# Shaping a minibinder for SpoIIID

How do you grip a helical surface where glutamates sit right beside isoleucines and leucine? Carboxylates want water or a polar partner, while their hydrocarbon neighbours prefer to be covered. That is the problem posed by our target, the sporulation transcriptional regulator SpoIIID.

Here is the target: MKGYIEERAIELAGFIIENNATVRAAAKKFGISKSTVHKDVTERLAKINTVLAEETKKVLEKNKAERHIRGGMATKAKYKQRSEAMLKKKRENDKYKHG

And here is our 72-residue starting binder: PPPTRDQLRARLRRNTPDDPEVREAIEMLIDRILRGGYSRRESLQIMLDFIVRNRAIRAAAGGAAALRAAAQ

Modelled complex:
């Protein structure tokens, strides 16, 4: 079924674009290798829809640049990020003794 | 199973700005997808193409008018 592989490429692109996701995150989400993700969203996607291929490439390159800036701590766990921010605020308040 | 109108709307709204022109374009796009007899792959591609165009147009200064043209 040729459409399954092409559908996967488009679904991977959608996940990456919608969530600003990395190749690694997409590979984990879809249960496939990083090589397969990369091939799907570059080579295969470009033959299907160049607009999506270009936008996916922009997201991946932006993530690569942001990884150098942020040290790769861009997380998908909004709940955990929020929880950690709450704990961090509590610790900073205790440290400064200002209420 | 093919996506429902509500599923398409939720995904499109989640990924686009919340303004009247975009909401109107989303409904037109959903009608196109549901009317068109597209495969699952084709429907997803149409939806994502709309999302990408909306994001790109919004980043460019000319936003709303170009978005409407892209939806038609």
């Amino acid at each position: 079924m040729k459409g399954y592989i092409e559908e996967r490429a488009i679904e991977l692109a959608g996940f990456i674009i919608e969530n600003n996701a990395t190749v690694r995150a997409a590979a984990k989400k879809f249960g496939i290798s990083k090589s397969t993700v990369h091939k799907d969203v570059t080579e295969r996607l470009a033959k299907i829809n160049t607009v999506l291929a270009e936008e996916t490439k922009k997201v991946l390159e932006k993530n690569k640049a942001e990884r150098h800036i942020r040290g790769g701590m861009a997380t998908k766990a909004k709940y955990k990020q929020r929880s950690e921010a709450m704990l961090k605020k509590k610790r900073e308040n205790d440290k400064y003794k200002h209420g | 199973p093919p996506p429902t109108r509500d599923q398409l709307r939720a995904r499109l709204r989640r990924n686009t700005p919340d303004d009247p022109e975009v909401r109107e374009a989303i409904e037109m796009l959903i009608d196109r997808i549901l009317r068109g007899g597209y495969s699952r792959r084709e429907s997803l591609q149409i939806m994502l193409d709309f999302i990408v165009r909306n994001r790109a147009i919004r980043a460019a200064a000319g936003g709303a008018a170009a978005l409407r043209a892209a939806a038609q």

The binder lays helix 3 along the site, while helix 1 reaches the target's E18. Each step alters the incumbent, the best design so far, and is judged against it. Every structure we discuss, and every gain, loss or lack of change, is a computed estimate rather than a measurement.

## L48T

We begin in binder helix 3, where L48 rests against the target's G14 and L52, and put in threonine. Predicted binding is far weaker. The variant cannot be placed reliably, but a short, polar side chain probably covers this nonpolar patch poorly. Leucine stays.

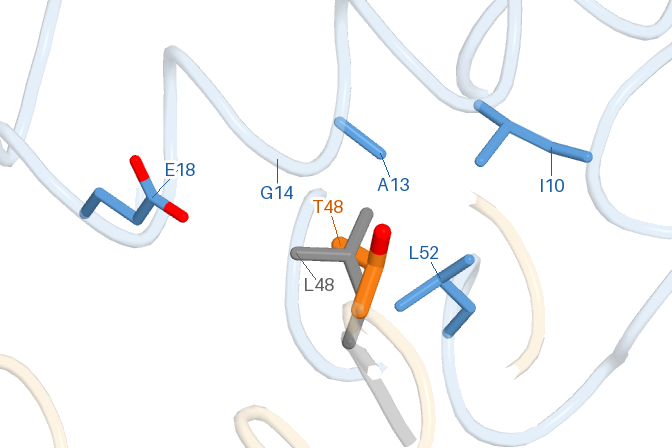
L48T, with the old side chain in gray, the new one in orange, and target residues including G14 and L52 in blue. In every panel, a dashed line is a polar contact in that particular model; the text goes by what most predictions agree on, which may be fewer bonds.

## R41I

On the same helix, R41 touches the target's E6, E7 and I10, forming a salt bridge with E6. Replacing it with isoleucine is predicted to boost binding. I41 lies against target E7 and I10, and binder R55 gains a salt bridge to target E55. A compact hydrophobic neighbour for I10 seems worth more than the old charge pair. This becomes the incumbent.

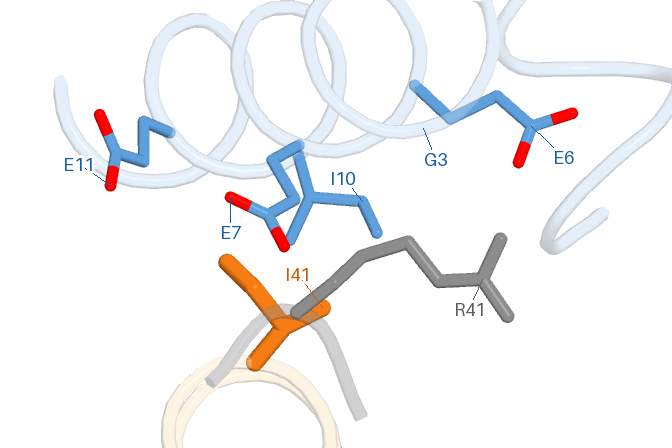
R41I among target residues E6, E7, I10 and E11.

## R11K

Now to helix 1, where binder R11 leans on the target's E18 and pairs with its charge. With lysine here, the modelled interface deteriorates. K11 keeps the salt bridge but loses the packing, and the binder shifts. Its D49 gains a hydrogen bond to target N49, while its L48 and R55 lose their contacts with target E18 and E55, respectively. Charge alone is apparently insufficient, so we keep arginine.

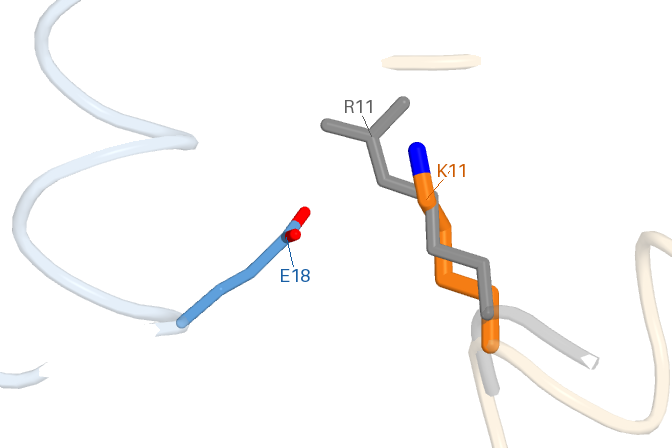
R11K beside target E18.

## D49E

Binder D49, in helix 3, only grazes the target's V51 and L52. We lengthen it to glutamate, and the predicted effect is positive. E49 hydrogen-bonds to target N49 and rests on V51, while binder N15 picks up a hydrogen bond to target E18. The extra methylene probably supplies the necessary reach. We carry E49 forward.

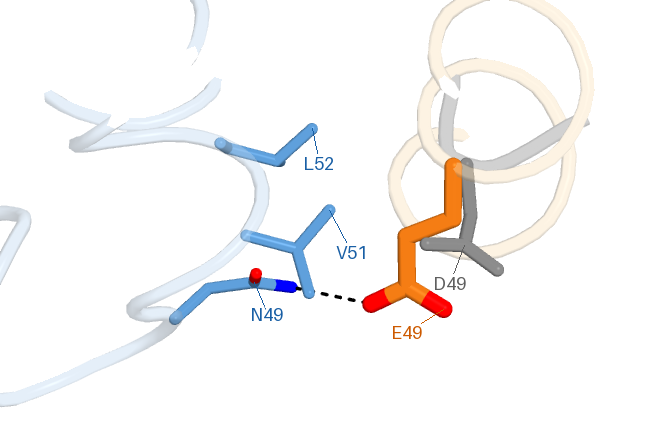
D49E with target N49, V51 and L52.

## R11V

What if binder R11, the salt-bridge partner of target E18, becomes valine? This is predicted to diminish binding sharply. V11 still touches E18 but cannot pair with its charge, and E18 also loses its hydrogen bond with binder N15 and its contact with binder L48. Packing alone seems insufficient too. The incumbent stands.

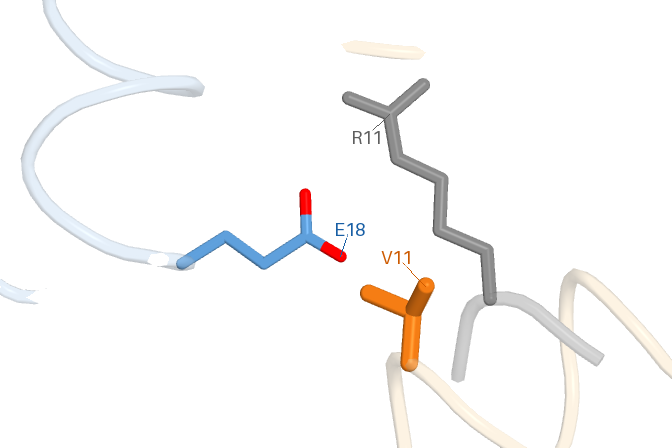
R11V next to target E18.

## R11N

Asparagine offers a neutral, polar replacement for that same arginine on target E18. Predicted binding is weaker. N11 scarcely reaches the glutamate, and binder N15 loses its hydrogen bond there. We retain arginine, whose advantage probably combines length, charge and a broad guanidinium group.

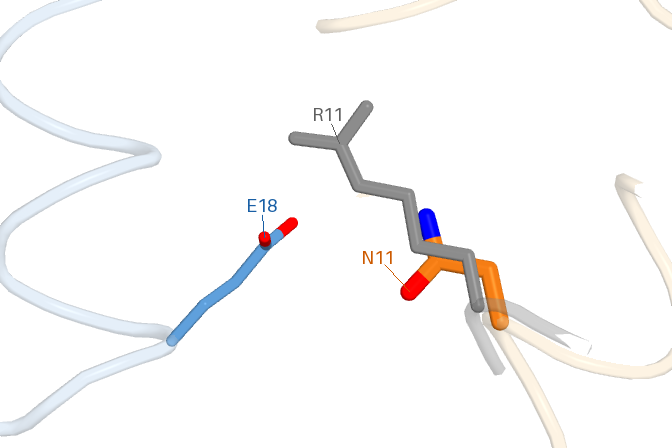
R11N and target E18.

## I41Y+E49I

This step makes two replacements in helix 3. I41, which in the incumbent touches target E7, I10 and E11, becomes tyrosine, and E49, which meets target N49 and V51, becomes isoleucine. Together they are predicted to impair binding. Y41 keeps only target E7, and I49 rests on target L52 without the hydrogen bond to N49. Binder Q45 also gains contact with L52. Either replacement could be responsible, and neither is kept.

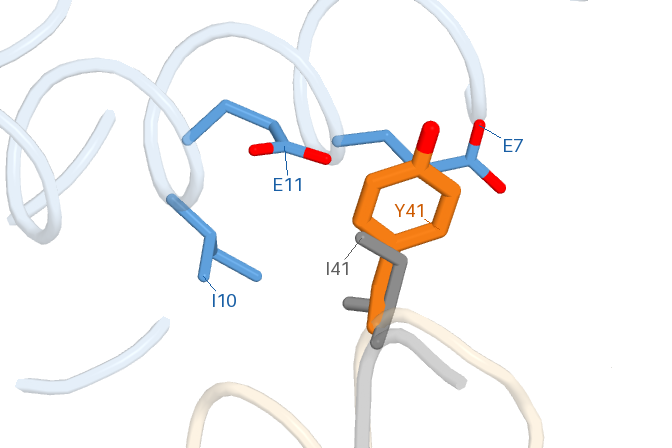
I41Y with target E7, I10 and E11.

## N15Y

Binder N15, in helix 1, touches and hydrogen-bonds to target E18. When it becomes tyrosine, the modelled interface deteriorates greatly. Y15 still contacts E18, but its hydrogen bond goes to the backbone. The ring may be too bulky for the original geometry, though the contacts hardly explain so large a loss. Asparagine remains.

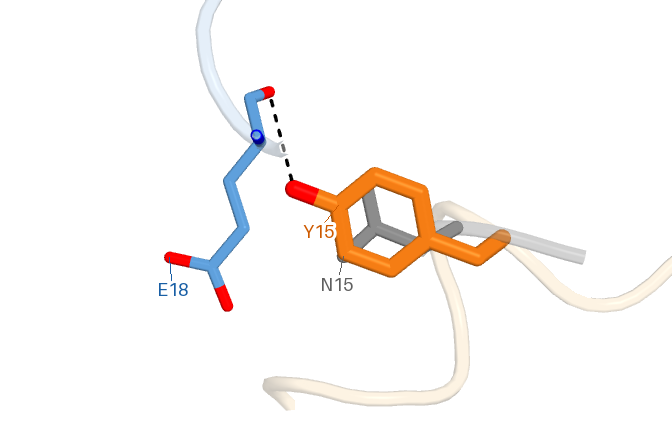
N15Y near target E18, with the old binder laid onto the new pose.

## G36R

In binder helix 2, G36 makes no lasting contact with the target. Arginine here is predicted to improve binding. R36 makes no lasting contact either, so the interface offers no direct explanation. It might steady the helix or complement the acidic site from a distance. R36 joins the incumbent.

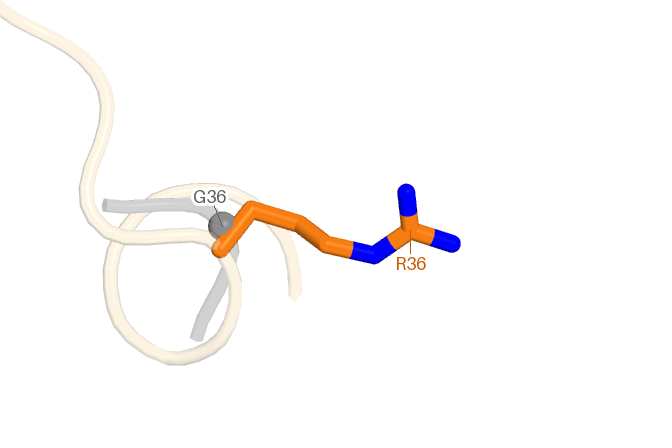
G36R, with the old binder overlaid on the new pose and no target residue near enough to draw.

## I30V+I41L

Binder I30, in helix 2 and without a regular target partner, becomes valine, while I41, against target E7, I10 and E11, becomes leucine. The predicted effect is negative. L41 touches target E6, E7 and I10, and binder R55 gains contact with target I17. Different branching at 41 or altered internal packing at 30 could be the cause, and we cannot separate them. Both are dropped.

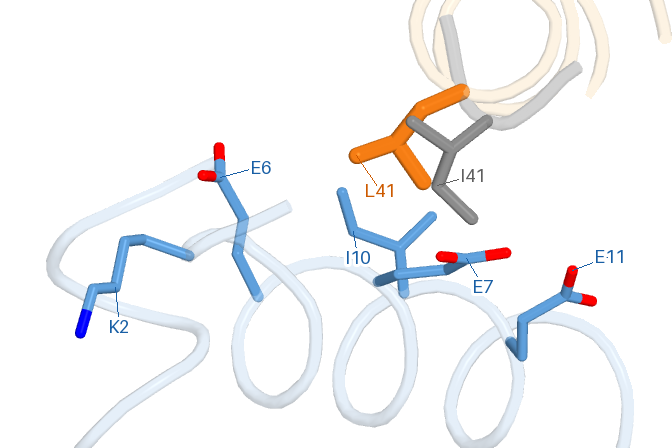
I41L among target E6, E7, I10 and E11.

## I41H+E42Q

Here histidine replaces binder I41 on target E7, I10 and E11, and glutamine replaces neighbouring binder E42, which has no persistent target contact. The pair is predicted to diminish binding. H41 touches target E7 and E11 and hydrogen-bonds to the latter, but leaves I10, while binder R40 loses its salt bridge to E7. Those losses may outweigh the new bond, although neither replacement can be blamed alone. The incumbent holds.

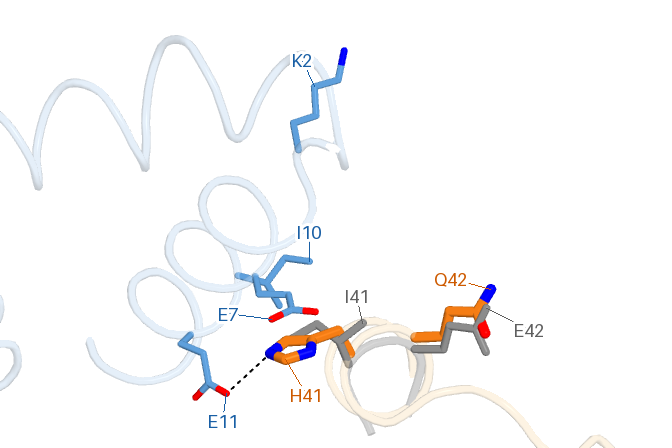
I41H+E42Q with target K2, E7, I10 and E11.

## S39V

Binder S39 sits in the loop before helix 3, with no stable hold on the target. Make it valine, and predicted binding is much weaker. No trustworthy arrangement of the complex emerges. Serine often caps the start of a helix, which valine's side chain cannot do, so the damage may lie within the binder. We keep serine.

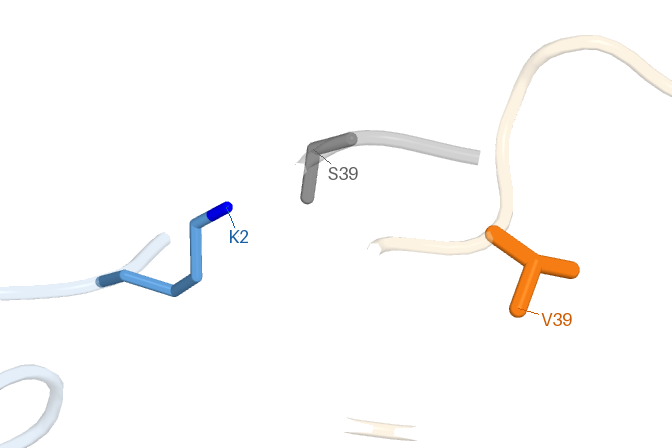
S39V near target K2, with the variant laid onto the earlier design's pose.

## I41T

Threonine is branched like isoleucine, but smaller and more polar. Putting it in place of binder I41, against target E7, I10 and E11, is predicted to impair binding. T41 retains only I10, suggesting that hydrocarbon bulk matters here. Isoleucine stays.

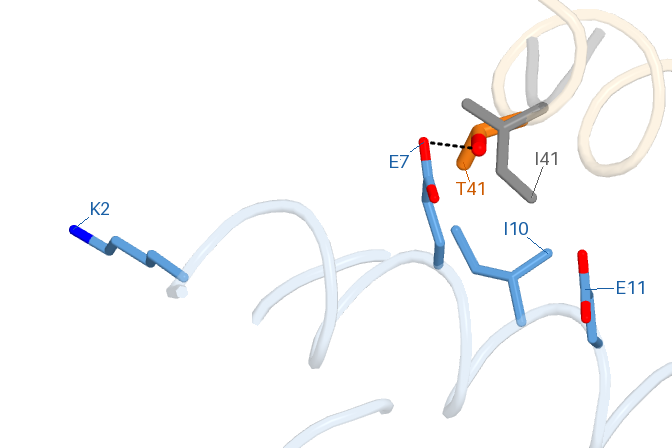
I41T beside target E7, I10 and E11.

## R40Y

At the start of helix 3, binder R40 forms salt bridges with target E7 and E11. We exchange it for tyrosine, and the modelled interface deteriorates. Y40 touches and hydrogen-bonds to E11, and the binder changes position. A neutral ring probably cannot satisfy neighbouring carboxylates as arginine does, so R40 is retained.

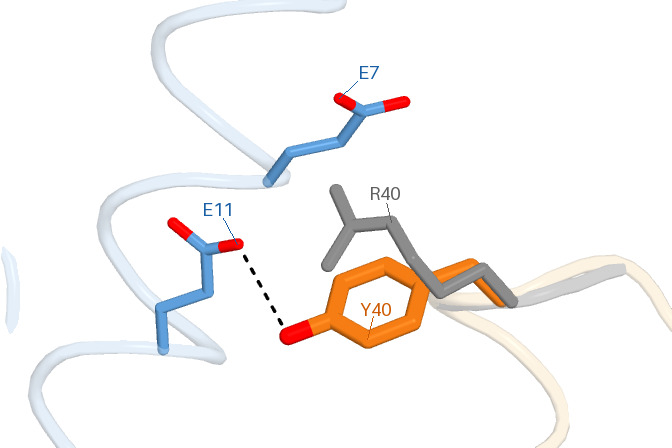
R40Y with target E7 and E11.

## I41E

Suppose binder I41, lying on target E7, I10 and E11, becomes glutamate. The predicted effect is negative. E41 still touches I10 but sits near the negative charge of target E6. Meanwhile binder L44 loses target I10, and binder R55 gains contact with target I17. Repulsion and poorer coverage of I10 are plausible causes. The incumbent is unchanged.

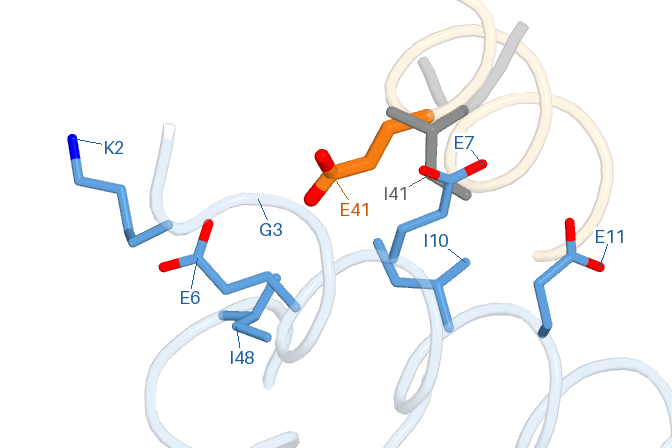
I41E among target residues including E6, E7, I10 and E11.

## L8M+N54V

Binder L8 in helix 1 becomes methionine, and N54 in helix 3 becomes valine. Neither original residue consistently touches the target. Predicted binding is stronger, and both replacements are kept. The new residues also lack steady target partners, so contacts do not explain the gain. An effect on the binder's own fold is possible, but we cannot credit either replacement separately.

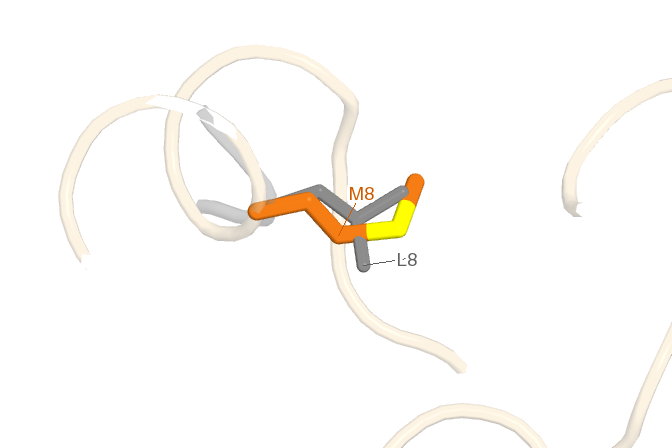
L8M, with the old binder superposed on the new pose and no target residue close enough to show.

## L8M+G36R+R41I+D49E+N54V

The best design overall carries these five replacements. Its interface is modelled with confidence, and its predicted binding is far stronger than that of the starting design.

Its sequence is: PPPTRDQMRARLRRNTPDDPEVREAIEMLIDRILRRGYSRIESLQIMLEFIVRVRAIRAAAGGAAALRAAAQ

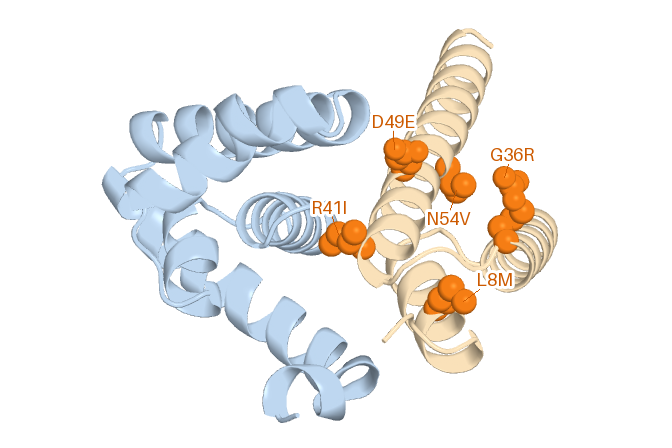
The whole final complex, with the target pale blue, the binder pale orange, and side chains that differ from the start as orange spheres.

So what does this target want? The predictions favor arginines facing its glutamates: binder R11 at target E18, supported by the small hydrogen-bonding N15, and binder R40 at target E7 and E11. Along helix 3 they favor a hydrophobic face, with I41 on target I10 and L48 over target G14 and L52, accompanied by a glutamate at binder position 49 that reaches target N49. Binder L44, Q45, V52 and R55 also carry the interface, though no step tests them.

The predictions argue against giving up either of those two arginines, placing a bulky ring at binder position 15, putting polar or charged side chains at 41, or shrinking L48 to threonine. They also favor keeping binder S39, R36 and the M8 and V54 pair, a reminder that a residue can matter without steadily touching the target.